Side-chain swaps in a nanobody against epoxyqueuosine reductase

The target is epoxyqueuosine reductase: MKFNVEKITQSLLEEGASLVGFADLSGLSPDITKSFPYAISIAVALNPAIIAKINNGPTADYFEEYKRVNLFLSDLGKFAAKLLFNHGYKSFPLEPTTENFNRKTLTTFLPHKTIATRAGLGWIGKSALLTTKQYGSAIRLTSVLTDCPLPTAEPNNKSQCGDCMVCVDSCPGHAPLGNNWDINHPRENFFNAFTCLETIIKLSKPVGIEGTVCGICIASCPWTQQYLTSHKPKSL

The starting nanobody, numbered sequentially along its chain, is: QLQLVESGGGLVQAGGSLRLSCTASGFIGFMGWFRQGPGKEREFVAVIEISSGSTYYVDSVKGRFTISRDNAKNTLYLQMNSLKSEDTAVYYCAAVRDLDSDEFYWGKGTRVTVSS

All structures and binding effects described here are computed by a model, and none is measured in a lab.

Say we engineer Y56F and E103D into the binder, where Y56 rests on target F194 and E103 on target F63. Gain, loss, or no real change in predicted binding?

Prediction: Loss. The model cannot place this design reliably, so the start remains the parent sequence. Either the missing hydroxyl or the shorter acid could be responsible.

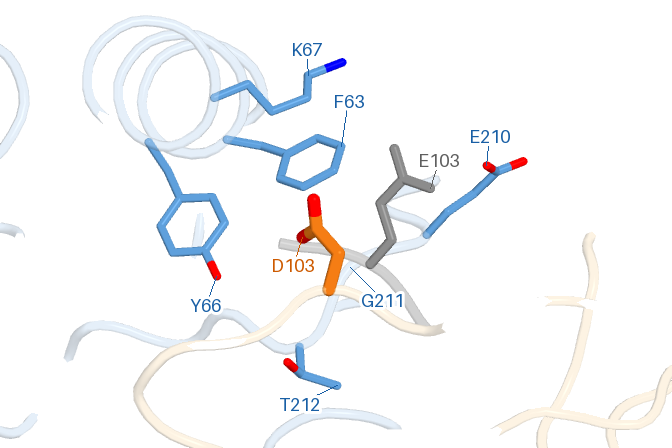
E103D with target F63, Y66 and K67, showing the old side chain in gray, the new one in orange and target residues in blue. In every panel, a dashed line is a polar contact in that particular model; some don't hold up in repeat predictions, and the text doesn't count them.

Binder E49 forms a salt bridge with target R187 but also lies near the target's negatively charged E188. Is E49K expected to damage binding?

Prediction: It is; binding suffers. No dependable pose emerges, and E49 stays. Lysine might suit E188, but turning the attraction to R187 into repulsion probably costs more.

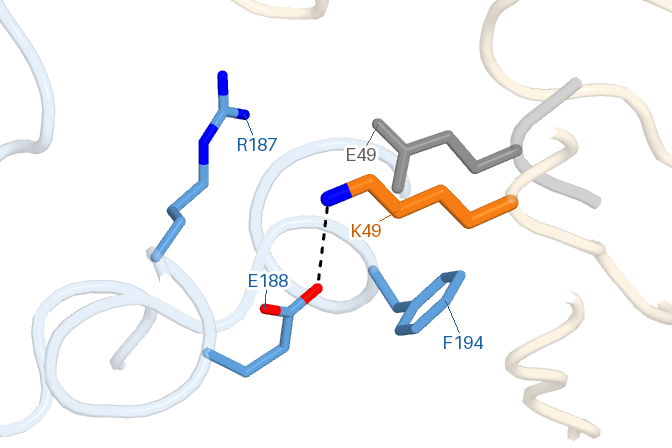
E49K with target R187, E188 and F194.

Binder D102 lies against target Y66 and T97, with a backbone hydrogen bond to Y66, while E103 contacts target F63. Does D102T plus E103N raise modelled binding?

Prediction: It does, by a lot, and this design becomes the parent sequence. T102 keeps the backbone bond, and N103 only grazes target G211. Shedding negative charge from an acidic loop may help, though this design cannot separate the two swaps.

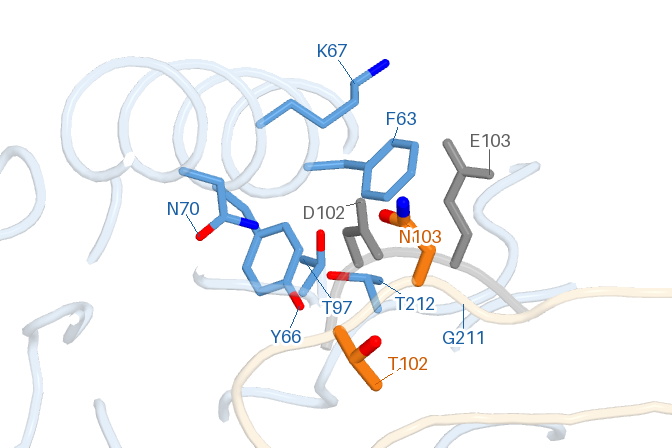
D102T and E103N with target F63, Y66, T97 and G211.

Binder I28 has no consistent target contact, and T102 bonds to target Y66 through the backbone. How does computed binding shift, if at all, with I28V and T102F?

Prediction: It shifts downward. F102 keeps the bond and nestles among target Y62, F63, Y66 and V213, while binder N103 gains a hydrogen bond to target T97. These added contacts do not explain the decline, and neither swap is kept.

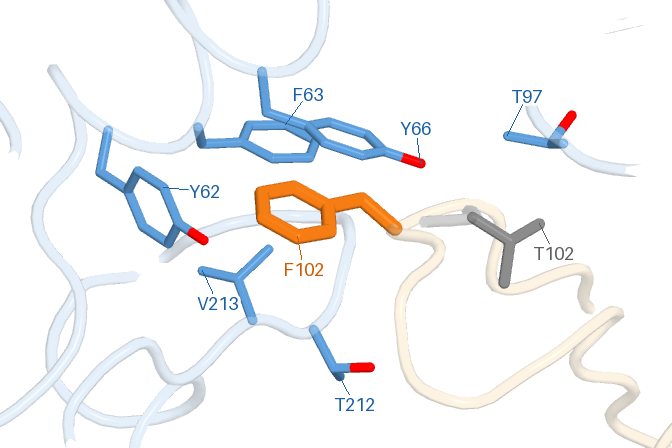
T102F with target Y62, F63, Y66 and V213.

Binder F104 sits against target L197 and I201, both in a helix. If we introduce F104I, what happens to predicted binding?

Prediction: Binding increases greatly, and I104 joins the parent sequence. It contacts I201 and the target loop residues E210, G211 and T212, with a backbone-to-backbone hydrogen bond to E210. Elsewhere, binder Y56 reaches target T195 and binder D98 gains a backbone hydrogen bond to target T212, although binder R42 nears the like-charged target K205. A smaller, branched hydrophobic side chain may let the backbones approach more closely.

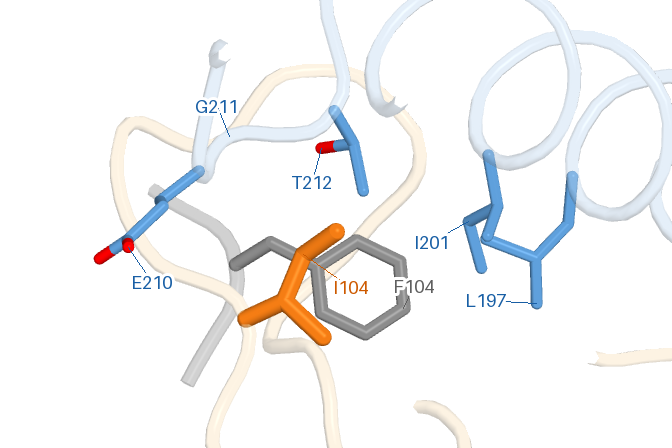
F104I with target L197, I201, E210, G211 and T212.

The next design combines S51F, where the binder's serine skims target L106 and T107, with I104N, at the contact with target I201 and the E210 loop. Relative to the parent sequence, is it modelled as tighter or looser?

Prediction: Much looser, with no trustworthy pose, so both swaps are dropped. Polar asparagine may be a poor partner for I201, or the bulky ring at 51 may not fit.

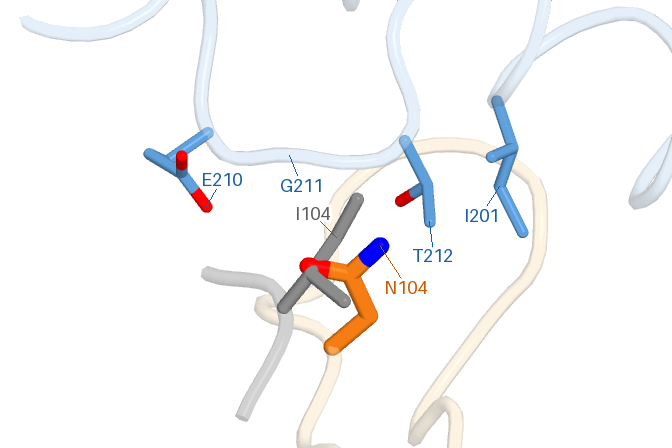
I104N with target I201, E210, G211 and T212.

Binder F30 covers A193, F194 and L197 on the target helix. Say we make F30V: does the model give a gain, a loss, or no real change?

Prediction: A large loss. The binder no longer docks convincingly, and F30 stays. Valine is also hydrophobic, but probably too short to span this patch.

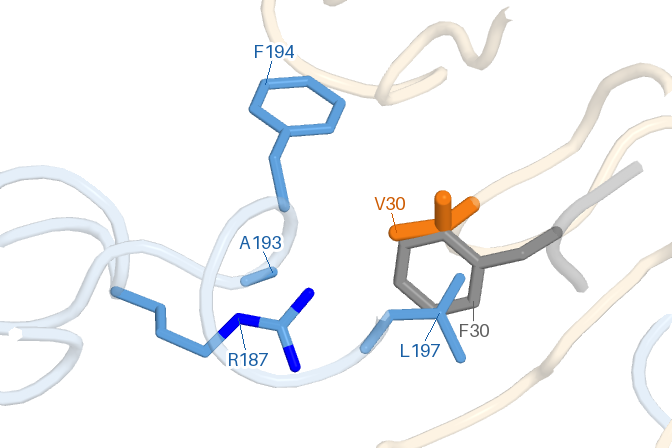
F30V with target A193, F194 and L197.

Binder L99 tucks against target F191, A193, C196 and L197. Does L99F damage predicted binding?

Prediction: It does; binding suffers badly. The model settles on no reliable arrangement, and L99 is retained. This spot seems to need leucine's shape as well as its greasiness, and a rigid ring may crowd it.

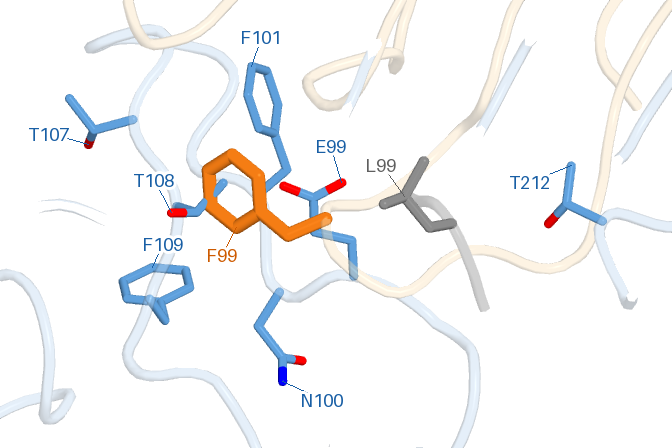
L99F laid onto the parent sequence's pose, with target E99, F101, T108 and T212.

Binder S101 makes backbone hydrogen bonds with target Y66 and T212. Does S101D raise computed binding?

Prediction: It doesn't; binding is flat. The bonds persist, and binder T102 picks up a contact with target K67. The swap is probably tolerated because this position works through its backbone. The parent sequence keeps serine.

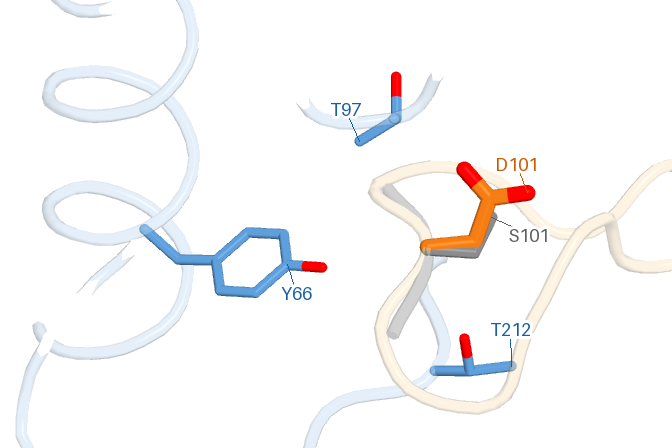
S101D with target Y66, T97 and T212.

Binder I28 now brushes target F101, and N103 lightly touches target E210 and G211. How, if at all, is binding expected to shift with I28M and N103R?

Prediction: It shifts upward, and both swaps carry forward. M28 grazes target E99 and F101, while R103 stays at the edge of E210 and G211. Such faint contacts explain little. Arginine's charge may complement E210, but neither swap can be credited alone.

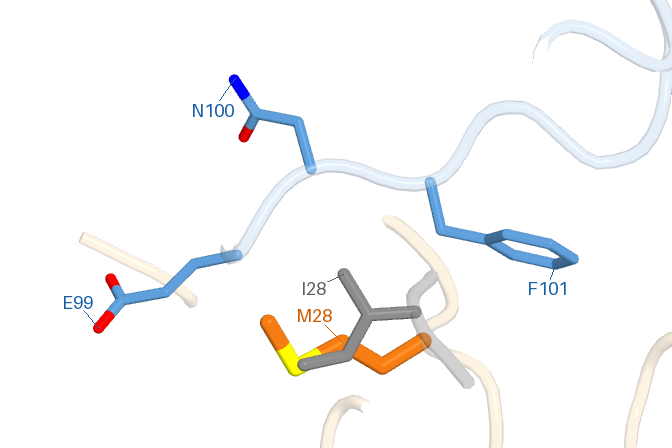
I28M with target E99, N100 and F101.

Binder S51 just reaches target F101, while Y56 lies on target F194 and T195 and hydrogen bonds to E198. What happens to modelled binding if we introduce S51T and Y56N?

Prediction: Binding decreases, and the parent sequence stands. T51 settles against target F101 and T107, but N56 holds only F194, and binder L99 loses a backbone hydrogen bond to target T212. Losing tyrosine's reach is a plausible cause, though S51T may contribute.

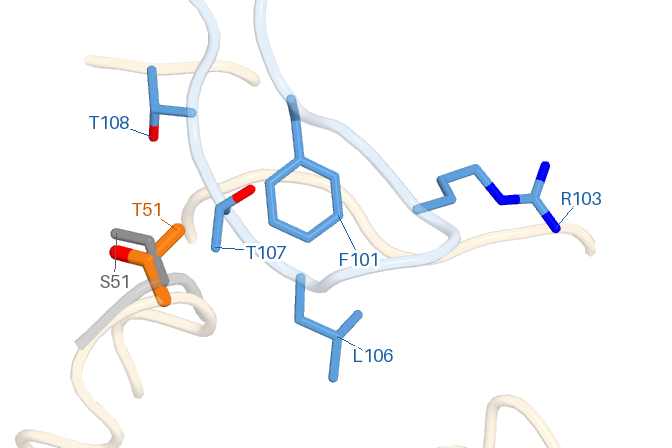
S51T with target F101, L106 and T107.

Binder M28 makes glancing contact with target E99 and F101. Is the M28L design predicted to be tighter or looser than the parent sequence?

Prediction: Neither; affinity is about the same, so M28 stays. L28 skims target F101 and R103. Binder R97 comes near that like-charged target arginine, and binder D100 loses a hydrogen bond to target Y66. Position 28 seems peripheral enough to take either side chain.

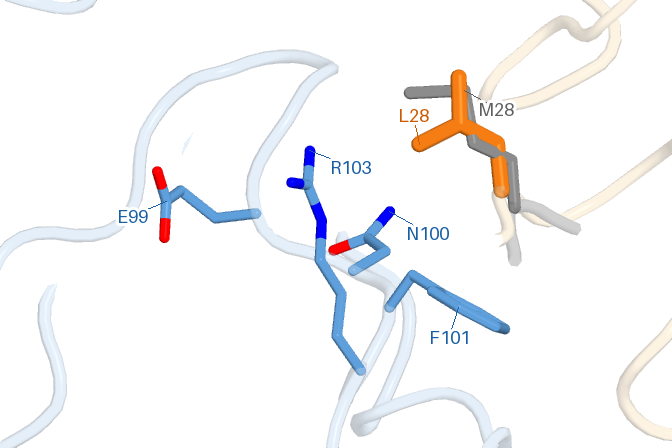
M28L with target E99, F101 and R103.

Say we engineer T55S, where the binder's threonine only brushes target F194. Gain, loss, or no real change in computed binding?

Prediction: No real change. Serine makes the same light contact, suggesting that threonine's methyl group adds little. T55 remains.

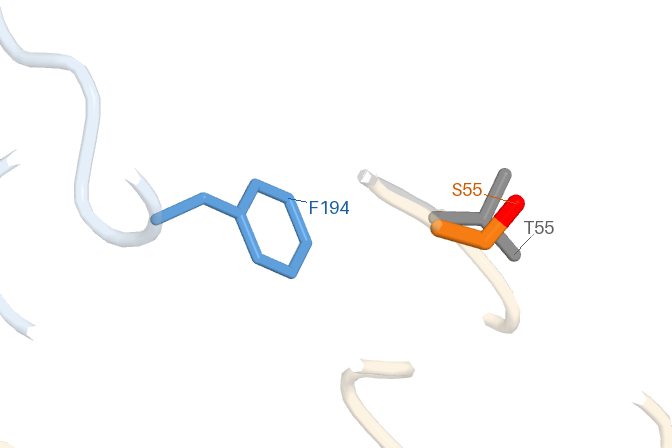
T55S with target F194.

Binder I48 is also on the fringe of target F194. Is I48L expected to damage binding?

Prediction: It isn't; binding is stable. Leucine touches F194 just as lightly, so moving the side chain's branch probably matters little here. The parent sequence keeps I48.

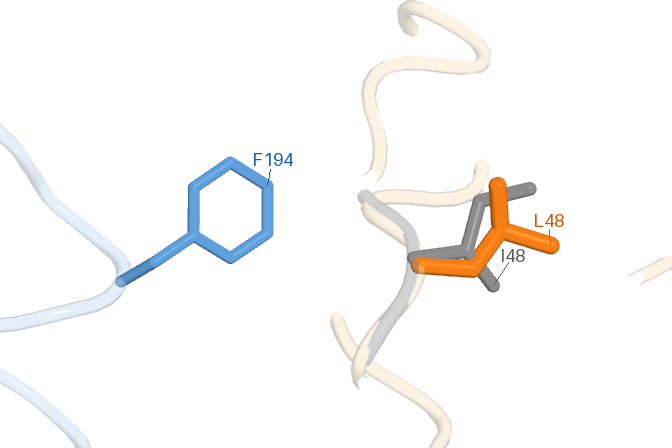
I48L with target F194.

Binder T102 now leans on target Y66. Does T102D, a return to the starting residue, raise predicted binding?

Prediction: It does, and the swap is kept. D102 lies against target K67, although binder D100 loses a backbone hydrogen bond to target T212. Opposite charges may help, even without a modelled salt bridge. This hints that the earlier gain from D102T and E103N owed more to position 103, but the neighbouring residues have since changed.

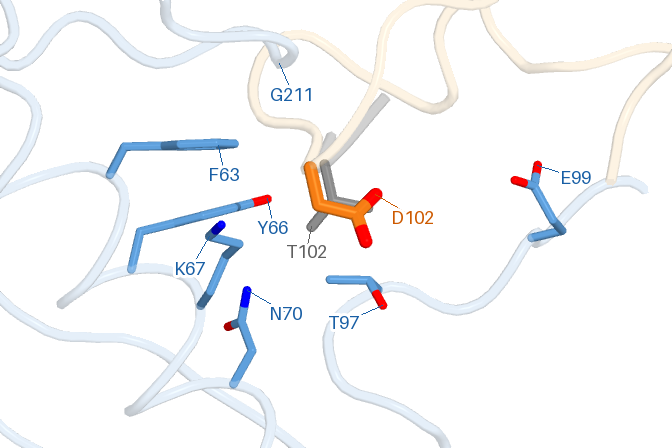
T102D with target F63, Y66 and K67.

Binder L99 contacts target A193, C196 and L197 and makes a backbone hydrogen bond to T212, while D102 meets target K67. How does modelled binding shift, if at all, with L99N and D102F?

Prediction: It shifts sharply downward, and neither swap is kept. The binder moves, leaving N99 grazing target F191, while F102 contacts target I200 and G211 and pairs backbones with G211 and T212. Binder D100 and S101 gain hydrogen bonds to target R140 and Y66, but binder F44, I50 and Y56 lose their respective contacts with target E198, F101 and T195. Removing a hydrophobic anchor, adding a ring that favors another site, or both may cause the move.

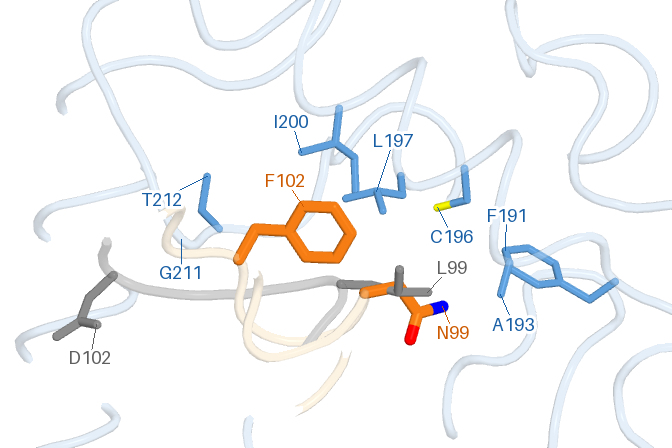
L99N and D102F with target F191, A193, C196, L197, I200, G211 and T212.

The best design overall carries I28M, E103R and F104I relative to the start. It has a confidently modelled interface and is predicted to bind far better: QLQLVESGGGLVQAGGSLRLSCTASGFMGFMGWFRQGPGKEREFVAVIEISSGSTYYVDSVKGRFTISRDNAKNTLYLQMNSLKSEDTAVYYCAAVRDLDSDRIYWGKGTRVTVSS

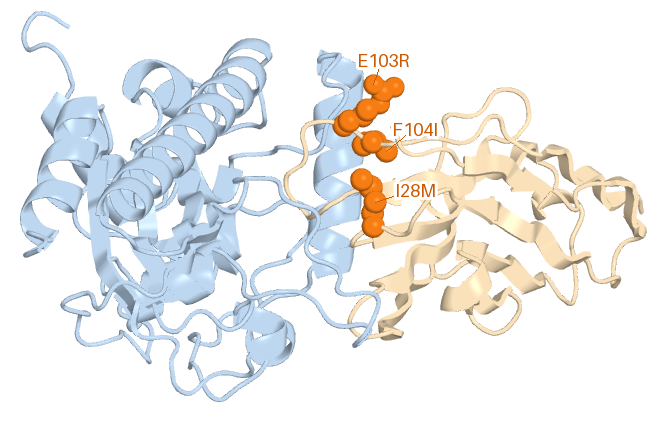
The whole final complex, with the target in pale blue, the binder in pale orange and side chains that differ from the start as orange spheres.

Against this target, the predictions favor well-fitted hydrophobic side chains along the helical surface from A193 to I201. That means a large ring at binder position 30, leucine at 99, and isoleucine over phenylalanine at 104. Binder Y56 combines ring contact on target F194 with a hydrogen bond to E198, although it is never swapped alone.

Around that core, the predictions favor acids facing the target's positive residues, with binder E49 at R187, D100 at R140 and D102 beside K67. Backbone hydrogen bonds tie binder positions 98, 99, 101 and 104 to the target's E210 to T212 loop. The better designs also lack an acid at binder position 103, though that change always comes paired with another.

The binder tolerates M28L, I48L, T55S and S101D without predicted gain. The model disfavors reversing the charge at 49, shrinking F30 to valine and enlarging L99 to phenylalanine, and paired swaps suggest avoiding asparagine at 56, 99 and 104 and phenylalanine at 51 and 102.